A binding site that sets arginines and aspartates beside a small greasy strand surface poses a mixed problem: a binder must answer charge of both signs and still bury something nonpolar. The target here is a DUF1840 domain-containing protein from Burkholderiaceae, and the binder is an antibody Fv, a heavy and a light variable domain. Every structure and every outcome below is computed, not measured: a structure prediction model scores each interface, and the calls on binding rest on that score alone.

Target sequence: MFTRVIEKEPIMLITFQSTASPDVVMLRDLAQYLLGLVGKRLGERGVIRRDELPGAIGRLEAAISEDVTAQAALEALHRSPGNQRESNHGLSQRAWPFLDMMREARKSDADIIWGL

Starting Fv, heavy then light chain: VH: EVQLVESGGGLVQPGGSLRLSCAASGLTLSDYQMRWVRQAPGKGLEWVSLITSDGSTGYADSVKGRFIISRHNSKNILYLQMNSLRAEDTAVYFCARAGGSGAIGVWGQGTAVTVSA VL: DIQLTQSPSFLSASVGDRVTITCRASQGIRGFLAWYQQKPGRAPKLLIYAAAILQSGVPSRFSGSGSGTVFTLTISSLQPEDFATYYCQQNLKKPGTFGQGTKLEIK

Computed backbone of the complex, before any changes:
Amino acid sequence: MFTRVIEKEPIMLITFQSTASPDVVMLRDLAQYLLGLVGKRLGERGVIRRDELPGAIGRLEAAISEDVTAQAALEALHRSPGNQRESNHGLSQRAWPFLDMMREARKSDADIIWGL
Amino acid sequence: EVQLVESGGGLVQPGGSLRLSCAASGLTLSDYQMRWVRQAPGKGLEWVSLITSDGSTGYADSVKGRFIISRHNSKNILYLQMNSLRAEDTAVYFCARAGGSGAIGVWGQGTAVTVSA
Amino acid sequence: DIQLTQSPSFLSASVGDRVTITCRASQGIRGFLAWYQQKPGRAPKLLIYAAAILQSGVPSRFSGSGSGTVFTLTISSLQPEDFATYYCQQNLKKPGTFGQGTKLEIK
Repeated sequence: MFTRVIEKEPIMLITFQSTASPDVVMLRDLAQYLLGLVGKRLGERGVIRRDELPGAIGRLEAAISEDVTAQAALEALHRSPGNQRESNHGLSQRAWPFLDMMREARKSDADIIWGL
Repeated sequence: EVQLVESGGGLVQPGGSLRLSCAASGLTLSDYQMRWVRQAPGKGLEWVSLITSDGSTGYADSVKGRFIISRHNSKNILYLQMNSLRAEDTAVYFCARAGGSGAIGVWGQGTAVTVSA
Repeated sequence: DIQLTQSPSFLSASVGDRVTITCRASQGIRGFLAWYQQKPGRAPKLLIYAAAILQSGVPSRFSGSGSGTVFTLTISSLQPEDFATYYCQQNLKKPGTFGQGTKLEIK
């Protein structure tokens, strides 16, 4: 028997905040994935401190590069005219707002926070 | 261990000048946003000035044009030059290190400044 | 400038009590609020930053909540060492303004 309680449903959107930039909002699953790439867990709340940002940026950039390489190789093997539109949903496109936020936060010596 | 130790406070007449120093150990000042915060006797906390890691400065309106924040990187000392002092500048002055969220996790013990005839 | 108003300004409570202090900002500050404890003759001590993140070494009986313009600090079971003055500070815009303080005294 399924018990339906509104407070038990997961939060679907995660908002990342920094004094260096506007908020970045994304689905919980994407947030959990991106934070995992940079060595963080989503949790109820958290922070990427300013001194952690260089490493976090490097890890996300590396993951994007690996994903782009794999996508390019797959596209080269399965190339068809007019069928390229699905490759635009790779990690680079989905991660860009978060990566941009991290880069701006690094420039300003700011933290990134979530889970308020 | 990270420490901030202020010095240079004292008694000074209105219109006089004073330079506060903050010696840092366990951290490199130029890596952090540093601040001066003051507290008048029996009153709350008031920010005074800041200097960012890249050297940009900011001041409370009440001290603009009279106070100058600076640092000496090789000595690892933060300064506050206070000119044209007024009675309302009487306070304990704290040296402080801000984190990336702007909150102040490291405070000095404070140095007292009294401006009185 | 962003004004912060704390309520109450003065609070009398007993050991073991649950206490709540409120900080109201004159405009939205998102989640960029910090809480400090200060005892007489001492420097302030950071308790909570980013509205709700507990500073390392601070007891778990302290918690913070809120976003936007209204924020709370809660002490779940007051201890003798918690009698002090508490300040909030907004960190969204320079200058990082402080609330006027809340003095918490033993009943």

Residues are numbered sequentially along each chain. In the starting model, the heavy chain covers the charged side of the site. The backbones of D31 (CDR-H1), G100 and S101 (both CDR-H3) hydrogen-bond to the target, D31 to R50 and the other two to D111. Y32 (CDR-H1) packs against R50, and S53 (CDR-H2) hydrogen-bonds to D109. The light chain covers the rest. R30 (CDR-L1) forms a salt bridge with target D23, hydrogen-bonds to the backbone of S18 and lies against Q17. F32 (CDR-L1) packs on Q17, S18, T19 and I113, while A50, A52 and I53 (CDR-L2) pack on I113, R45 and V47 respectively. This is the first current lead.

The first mutant combines light F32Y + Y49W + A51P. It seems that this variant binds the target far less strongly than the current lead, by the model's estimate, so the lead stands. F32 is the main contact lost from view; Y49, a framework residue, only grazes V47 and D111, and A51 in CDR-L2 only grazes L116. The model settles on no reliable placement for the mutant, so its new contacts cannot be read. Tyrosine's added hydroxyl may suit the nonpolar I113 poorly, but three replacements arrive together and none can be singled out.

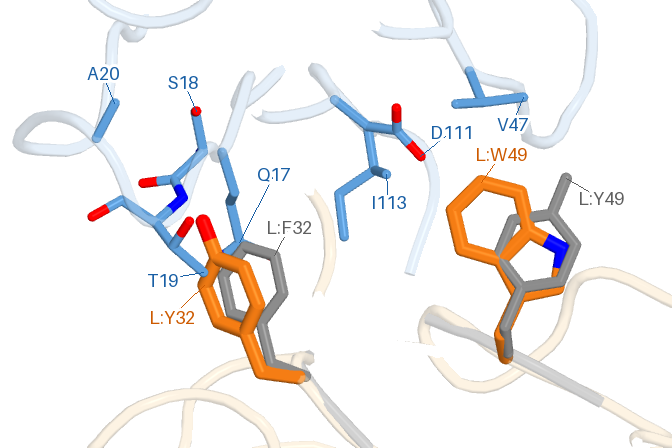
Light F32Y and Y49W, laid onto the earlier design's pose, near target residues Q17, T19, V47, D111 and I113; the old side chains are gray, the new ones orange and the target's residues blue. The close-ups each come from a single predicted structure, whose polar contacts are dashed; the text counts only contacts that most of the models share.

The next mutant carries one replacement, light A52E. As a result of A52E, predicted affinity toward the target is lost, and by a wide margin; the lead is unchanged. A52 sits in CDR-L2 with its small side chain against target R45. An acid facing an arginine looks attractive on charge, yet the model finds no dependable pose for it. Size may matter more than charge here, since glutamate is much longer than alanine.

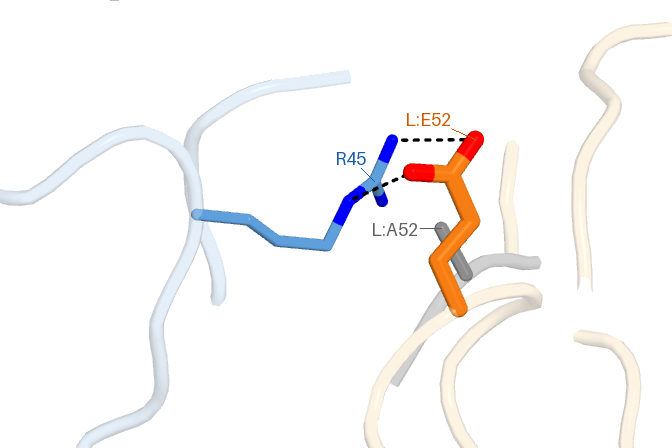
Light A52E beside target residue R45.

Heavy G100V comes next, again alone. The G100V mutation severely compromises predicted affinity for the target, and the lead is kept. G100 lies in CDR-H3, where its backbone hydrogen-bonds to the backbone of D111. Valine keeps a backbone but adds a branched side chain to a residue that had none, and that bulk is the likely obstacle. The mutant's own contacts remain unresolved.

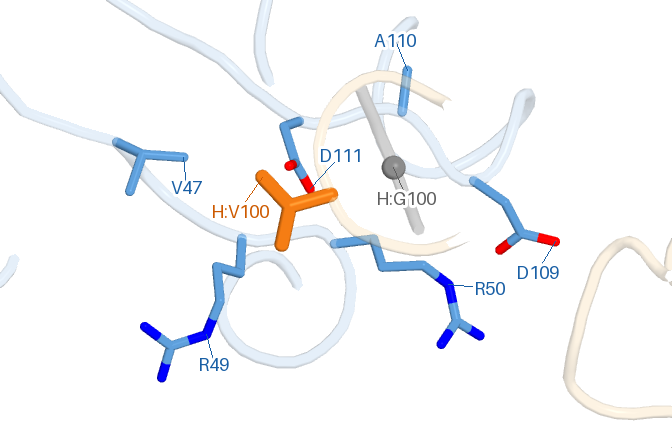
Heavy G100V, laid onto the earlier design's pose, near target residues R50, D109, A110 and D111.

The next mutant pairs heavy S101Y + light F32L. Together they weaken predicted binding greatly, and the lead carries on. S101 offers D111 a backbone hydrogen bond from CDR-H3, and F32 lays its ring over Q17, S18, T19 and I113. Leucine is greasy but not aromatic, and tyrosine is far larger than serine; either change could disturb the fit. With no trustworthy pose, the pair cannot be separated.

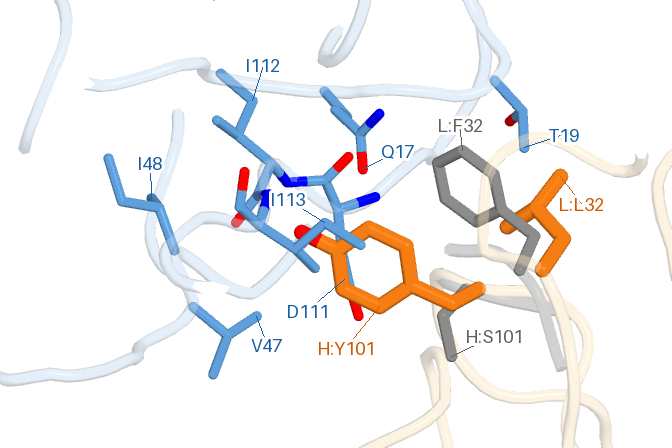
Heavy S101Y and light F32L, laid onto the earlier design's pose, near target residues Q17, T19, D111 and I113.

Heavy Y32F + light Y49V + light L92F form the next mutant. Benchmarked against the current lead, it ranks far lower for predicted binding and is set aside. Y32 packs on R50, whereas Y49 and L92 (CDR-L3) make only marginal contact, Y49 with V47 and D111, L92 with T19. Phenylalanine keeps the ring and drops only the hydroxyl, so the known contacts do not account for so large a loss, and the mutant's position is too uncertain to help.

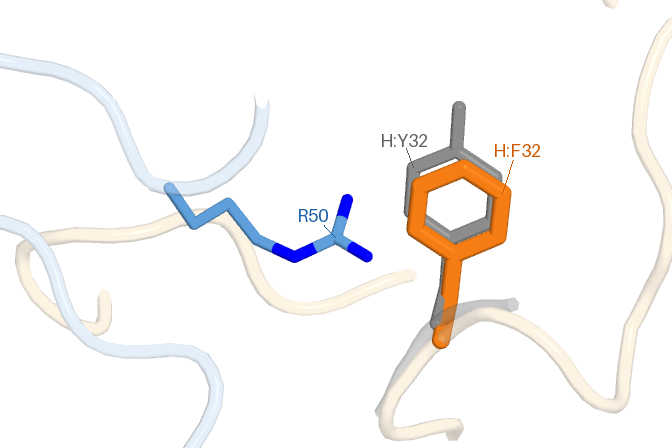
Heavy Y32F, laid onto the earlier design's pose, beside target residue R50.

The next mutant joins heavy D31Y + light A50L. This variant seems to bind far less strongly than the current lead, according to the prediction, and the lead remains. D31 reaches R50 through its backbone, and A50 rests on I113 from CDR-L2. Leucine is nonpolar like alanine but considerably bulkier, which may crowd I113. How much the change at D31 contributes is unknown, and the model gives no firm view of either new side chain.

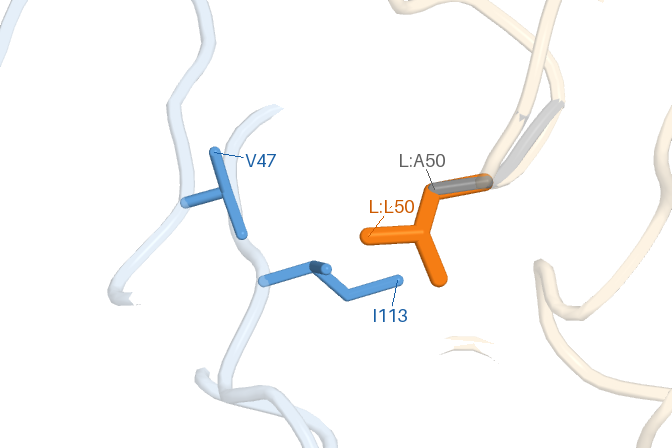
Light A50L, laid onto the earlier design's pose, near target residues V47 and I113.

Two heavy-chain replacements follow, Y32P + S101M. As a result, predicted affinity is lost, again heavily, and the lead does not move. Proline removes the aromatic ring that lies against R50, a plausible cost. S101M puts a long, nonpolar side chain where a small polar one stood, next to the acidic D111. The mutant is not placed reliably, so the blame stays shared.

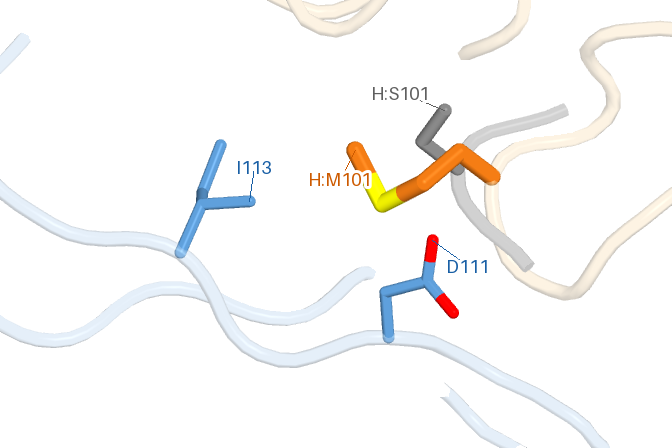
Heavy S101M near target residues D111 and I113.

Heavy D31W + light A50S are tested next. This pair strongly compromises predicted affinity for the target, and the lead is retained. Serine is close to alanine in size but polar, so it may be a poorer neighbor for the greasy I113. At D31 the recorded contact with R50 comes from the backbone, which tryptophan also has; that contact alone does not explain a loss. The two effects cannot be told apart.

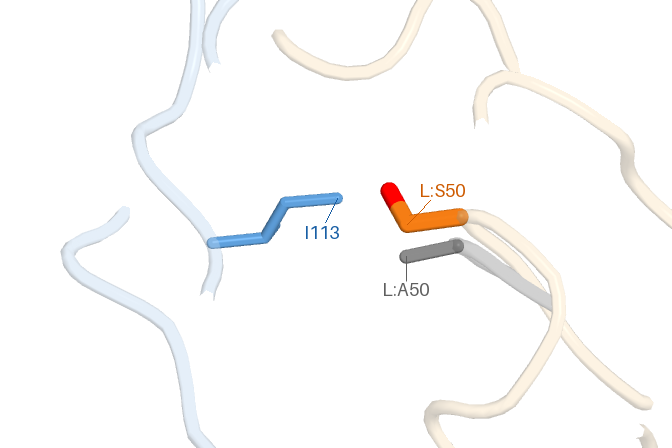
Light A50S beside target residue I113.

The next mutant carries heavy G100S + light N91A. The combination weakens predicted binding by a large margin, leaving the lead in place. N91, in CDR-L3, merely brushes T19, while G100 shares its backbone hydrogen bond with D111. Serine is small, but it is still a side chain where glycine has none, which may be enough to matter. N91A is not isolated, and the new interface is not confidently modelled.

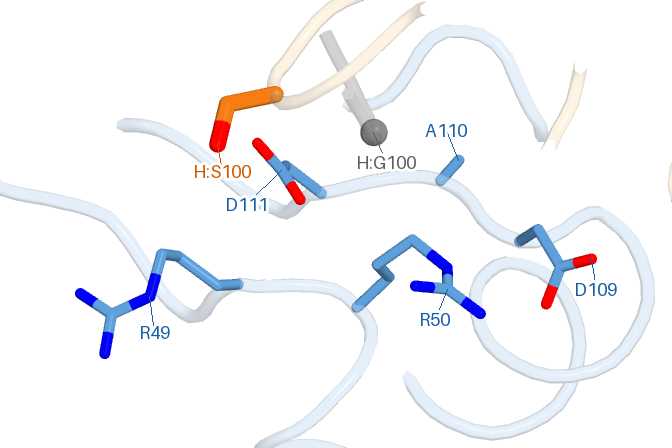
Heavy G100S, laid onto the earlier design's pose, near target residues R50, D109, A110 and D111.

Light R30V is tried by itself. Benchmarked against the current lead, the R30V variant ranks far lower for predicted binding, so the lead holds. In the lead, R30 makes the salt bridge with D23, the hydrogen bond to the backbone of S18 and the packing on Q17. Valine has neither charge nor a polar side chain and can replace neither of the first two. Their loss is the likely reason.

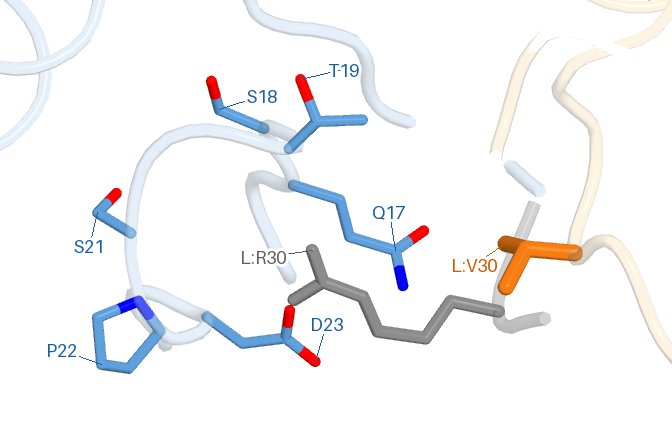
Light R30V near target residues Q17, S18, S21 and D23.

Light A52G returns to the CDR-L2 position facing R45. It seems that the A52G variant binds the target more strongly than the current lead, on the model's reckoning, and it becomes the new lead. Alanine's packing on R45 shrinks to a glancing contact, while heavy S101 now packs on D111 and light Y49 on V47. One inference is that a smaller residue at position 52 lets neighboring parts of the interface settle closer.

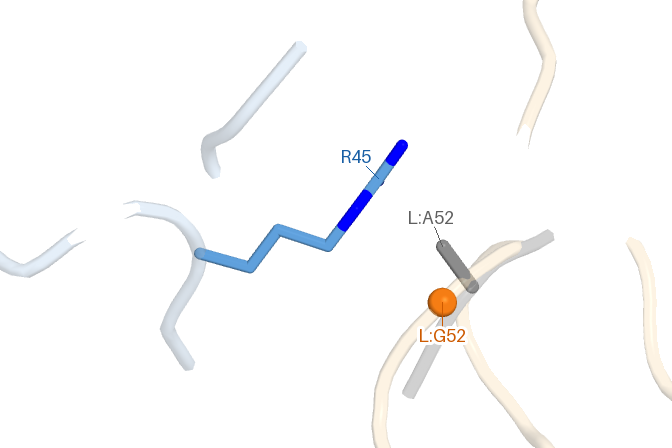
Light A52G beside target residue R45.

Built on that lead, the next mutant holds heavy D31E + heavy G100A + light F32W. As a result, predicted affinity is lost by a wide margin, and A52G stays the lead. D31E keeps the charge, G100A adds just a methyl group, and F32W keeps an aromatic but enlarges it. Added size is common to all three, though which one does the damage is unclear, and the model offers no dependable pose.

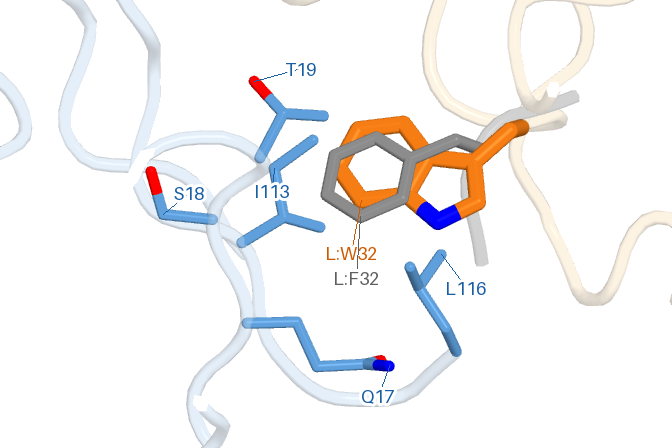
Light F32W near target residues Q17, S18, T19, I113 and L116.

The next mutant changes three light-chain residues, F32D + Y49R + I53G. Together they severely compromise predicted affinity for the target, and the lead is unchanged. Here Y49 both packs on V47 and hydrogen-bonds to R49, and I53 packs on G46 and V47. The replacements trade a ring for an acid beside I113, set a positive charge near R49 and strip the side chain from position 53. Each is a plausible cost, but none is tested alone.

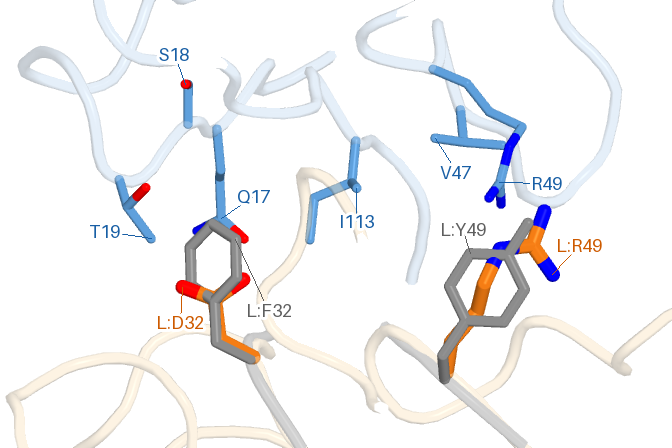
Light Y49R and F32D, laid onto the earlier design's pose, near target residues Q17, V47, R49 and I113.

Heavy S53K + heavy I104L + light I53L come next. The three together improve predicted binding, and the mutant becomes the new lead. Heavy K53 exchanges serine's hydrogen bond for a salt bridge with D109, though it also sits near the like-charged R50. Light L53 keeps G46 and V47 and adds R45, and G52 gains a backbone hydrogen bond to R45. Against that, S101 and Y49 lose their packing on D111 and V47. I104 has no steady target contact before or after. The added salt bridge and wider packing may help, but the credit is shared.

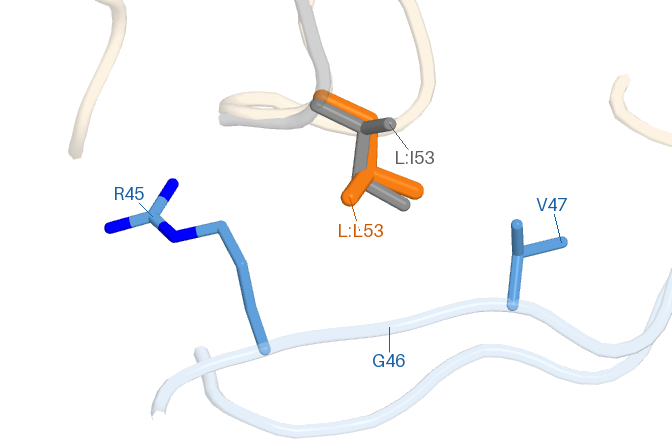
Light I53L near target residues R45, G46 and V47.

Heavy K53I + light R30F + light G52R are then made on this lead. Benchmarked against it, the mutant ranks far lower for predicted binding and is dropped. Isoleucine and phenylalanine remove the positive charges that face D109 and D23, while G52R sets a long, positive side chain near R45. Lost charge pairing is a reasonable suspect, as is the bulk at position 52, but the pose is unsettled and the edits are not separated.

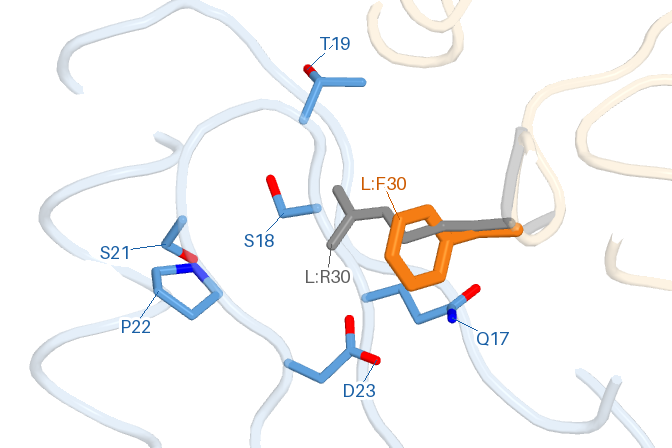
Light R30F, laid onto the earlier design's pose, near target residues Q17, S18, S21 and D23.

Two CDR-L3 replacements follow, light L92S + G96S. It seems that this variant binds the target more strongly than the current lead, as far as the model can tell, and it takes over as lead. L92 had only a slight contact with T19, and neither new serine holds a steady one. Elsewhere, R30 regains its packing on Q17 while G52 gives up its hydrogen bond to R45. The contacts do not really explain the gain.

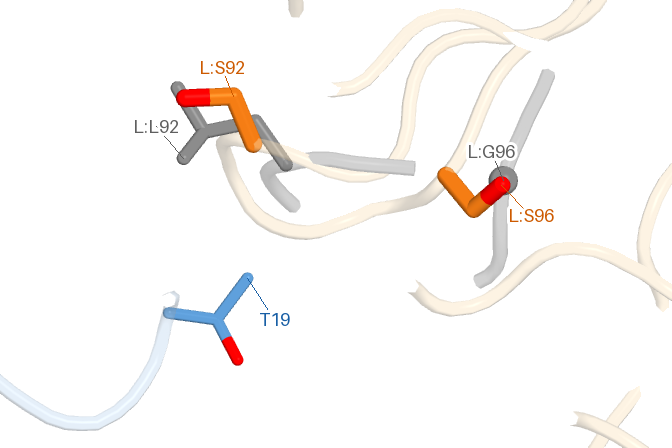
Light L92S and G96S, with target residue T19.

Heavy G100W is tested alone on this lead. As a result of G100W, predicted affinity toward the target is lost, and heavily; the lead stands. The backbone hydrogen bond to D111 belongs to a residue without a side chain, and tryptophan brings the largest one available. Bulk is again the likely problem, although the mutant's actual contacts are not resolved.

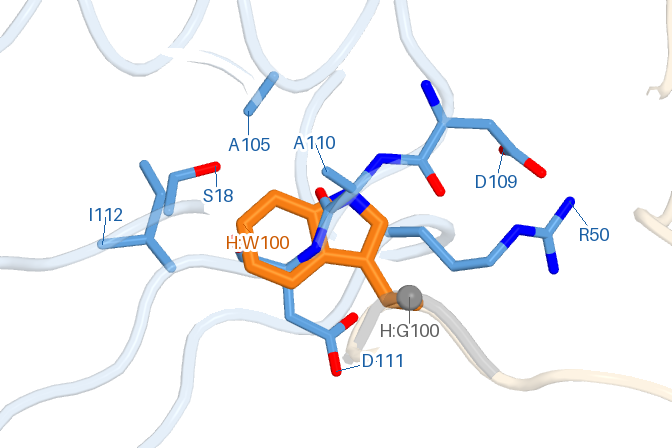
Heavy G100W, laid onto the earlier design's pose, near target residues R50, D109, A110 and D111.

Heavy G100Y is likewise a single replacement. The G100Y mutation greatly compromises predicted affinity for the target, and the lead is kept. Tyrosine could in principle offer a hydroxyl to the polar surroundings, but it is nearly as bulky as tryptophan, and the model finds no reliable way to seat it.

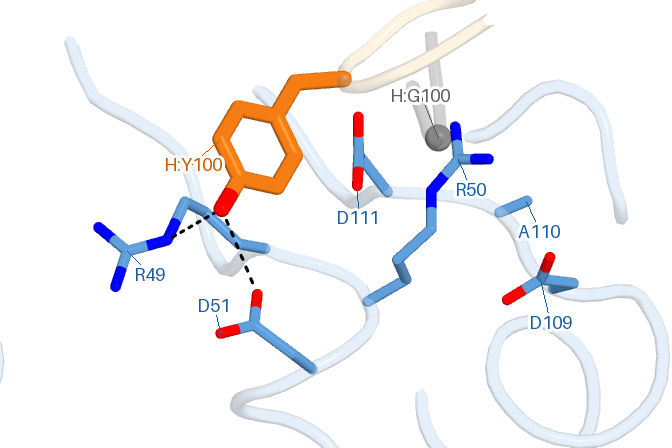
Heavy G100Y near target residues R50, D109, A110 and D111.

The best design is therefore the one carrying heavy S53K + I104L and light A52G + I53L + L92S + G96S. It is predicted to bind far more strongly than the starting Fv, with a confidently modelled interface.

Final Fv, heavy then light chain: VH: EVQLVESGGGLVQPGGSLRLSCAASGLTLSDYQMRWVRQAPGKGLEWVSLITKDGSTGYADSVKGRFIISRHNSKNILYLQMNSLRAEDTAVYFCARAGGSGALGVWGQGTAVTVSA VL: DIQLTQSPSFLSASVGDRVTITCRASQGIRGFLAWYQQKPGRAPKLLIYAAGLLQSGVPSRFSGSGSGTVFTLTISSLQPEDFATYYCQQNSKKPSTFGQGTKLEIK

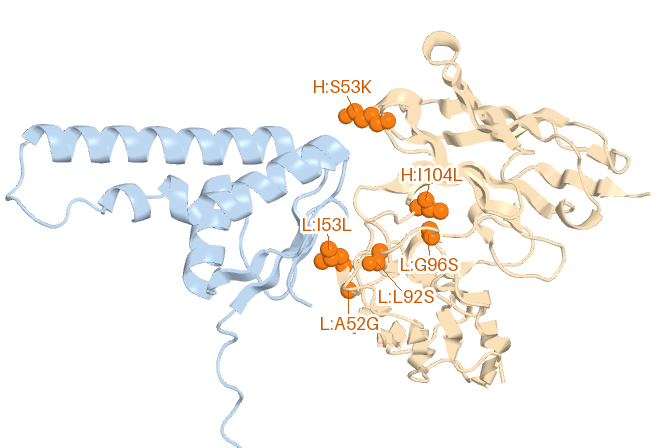
The whole final complex, target in pale blue and binder in pale orange, with the side chains that differ from the start shown as orange spheres.

What the predictions favor for this target is a binder that matches charge at the edges and stays compact elsewhere. The clearest lesson is heavy G100: valine, tryptophan and tyrosine each fail alone, and alanine and serine fail in company, so this position by D111 should stay glycine. Light position 52 also favors the smallest residue, since glycine gains and glutamate loses as single replacements, and arginine loses within a group. Light R30 should keep its positive charge for D23 and its hydrogen bond to S18; valine alone is costly.

Other lessons are less certain, because the edits came in combination. Light F32 is best left as phenylalanine over Q17, T19 and I113, as tyrosine, leucine, tryptophan and aspartate all appear in failing mutants. Light A50 seems to want a small, nonpolar side chain against I113, and light 53 a greasy one over V47, with leucine in a winning group. Heavy D31, Y32 and S101 have no successful replacement, so keeping them is prudent even where the contacts do not say why. Lysine at heavy 53 belongs to a winning group, but its salt bridge with D109 is not among the final contacts, so its value remains open. Above all, the predictions advise against adding bulk at heavy 100 or light 52, and against giving up the positive charge at light 30.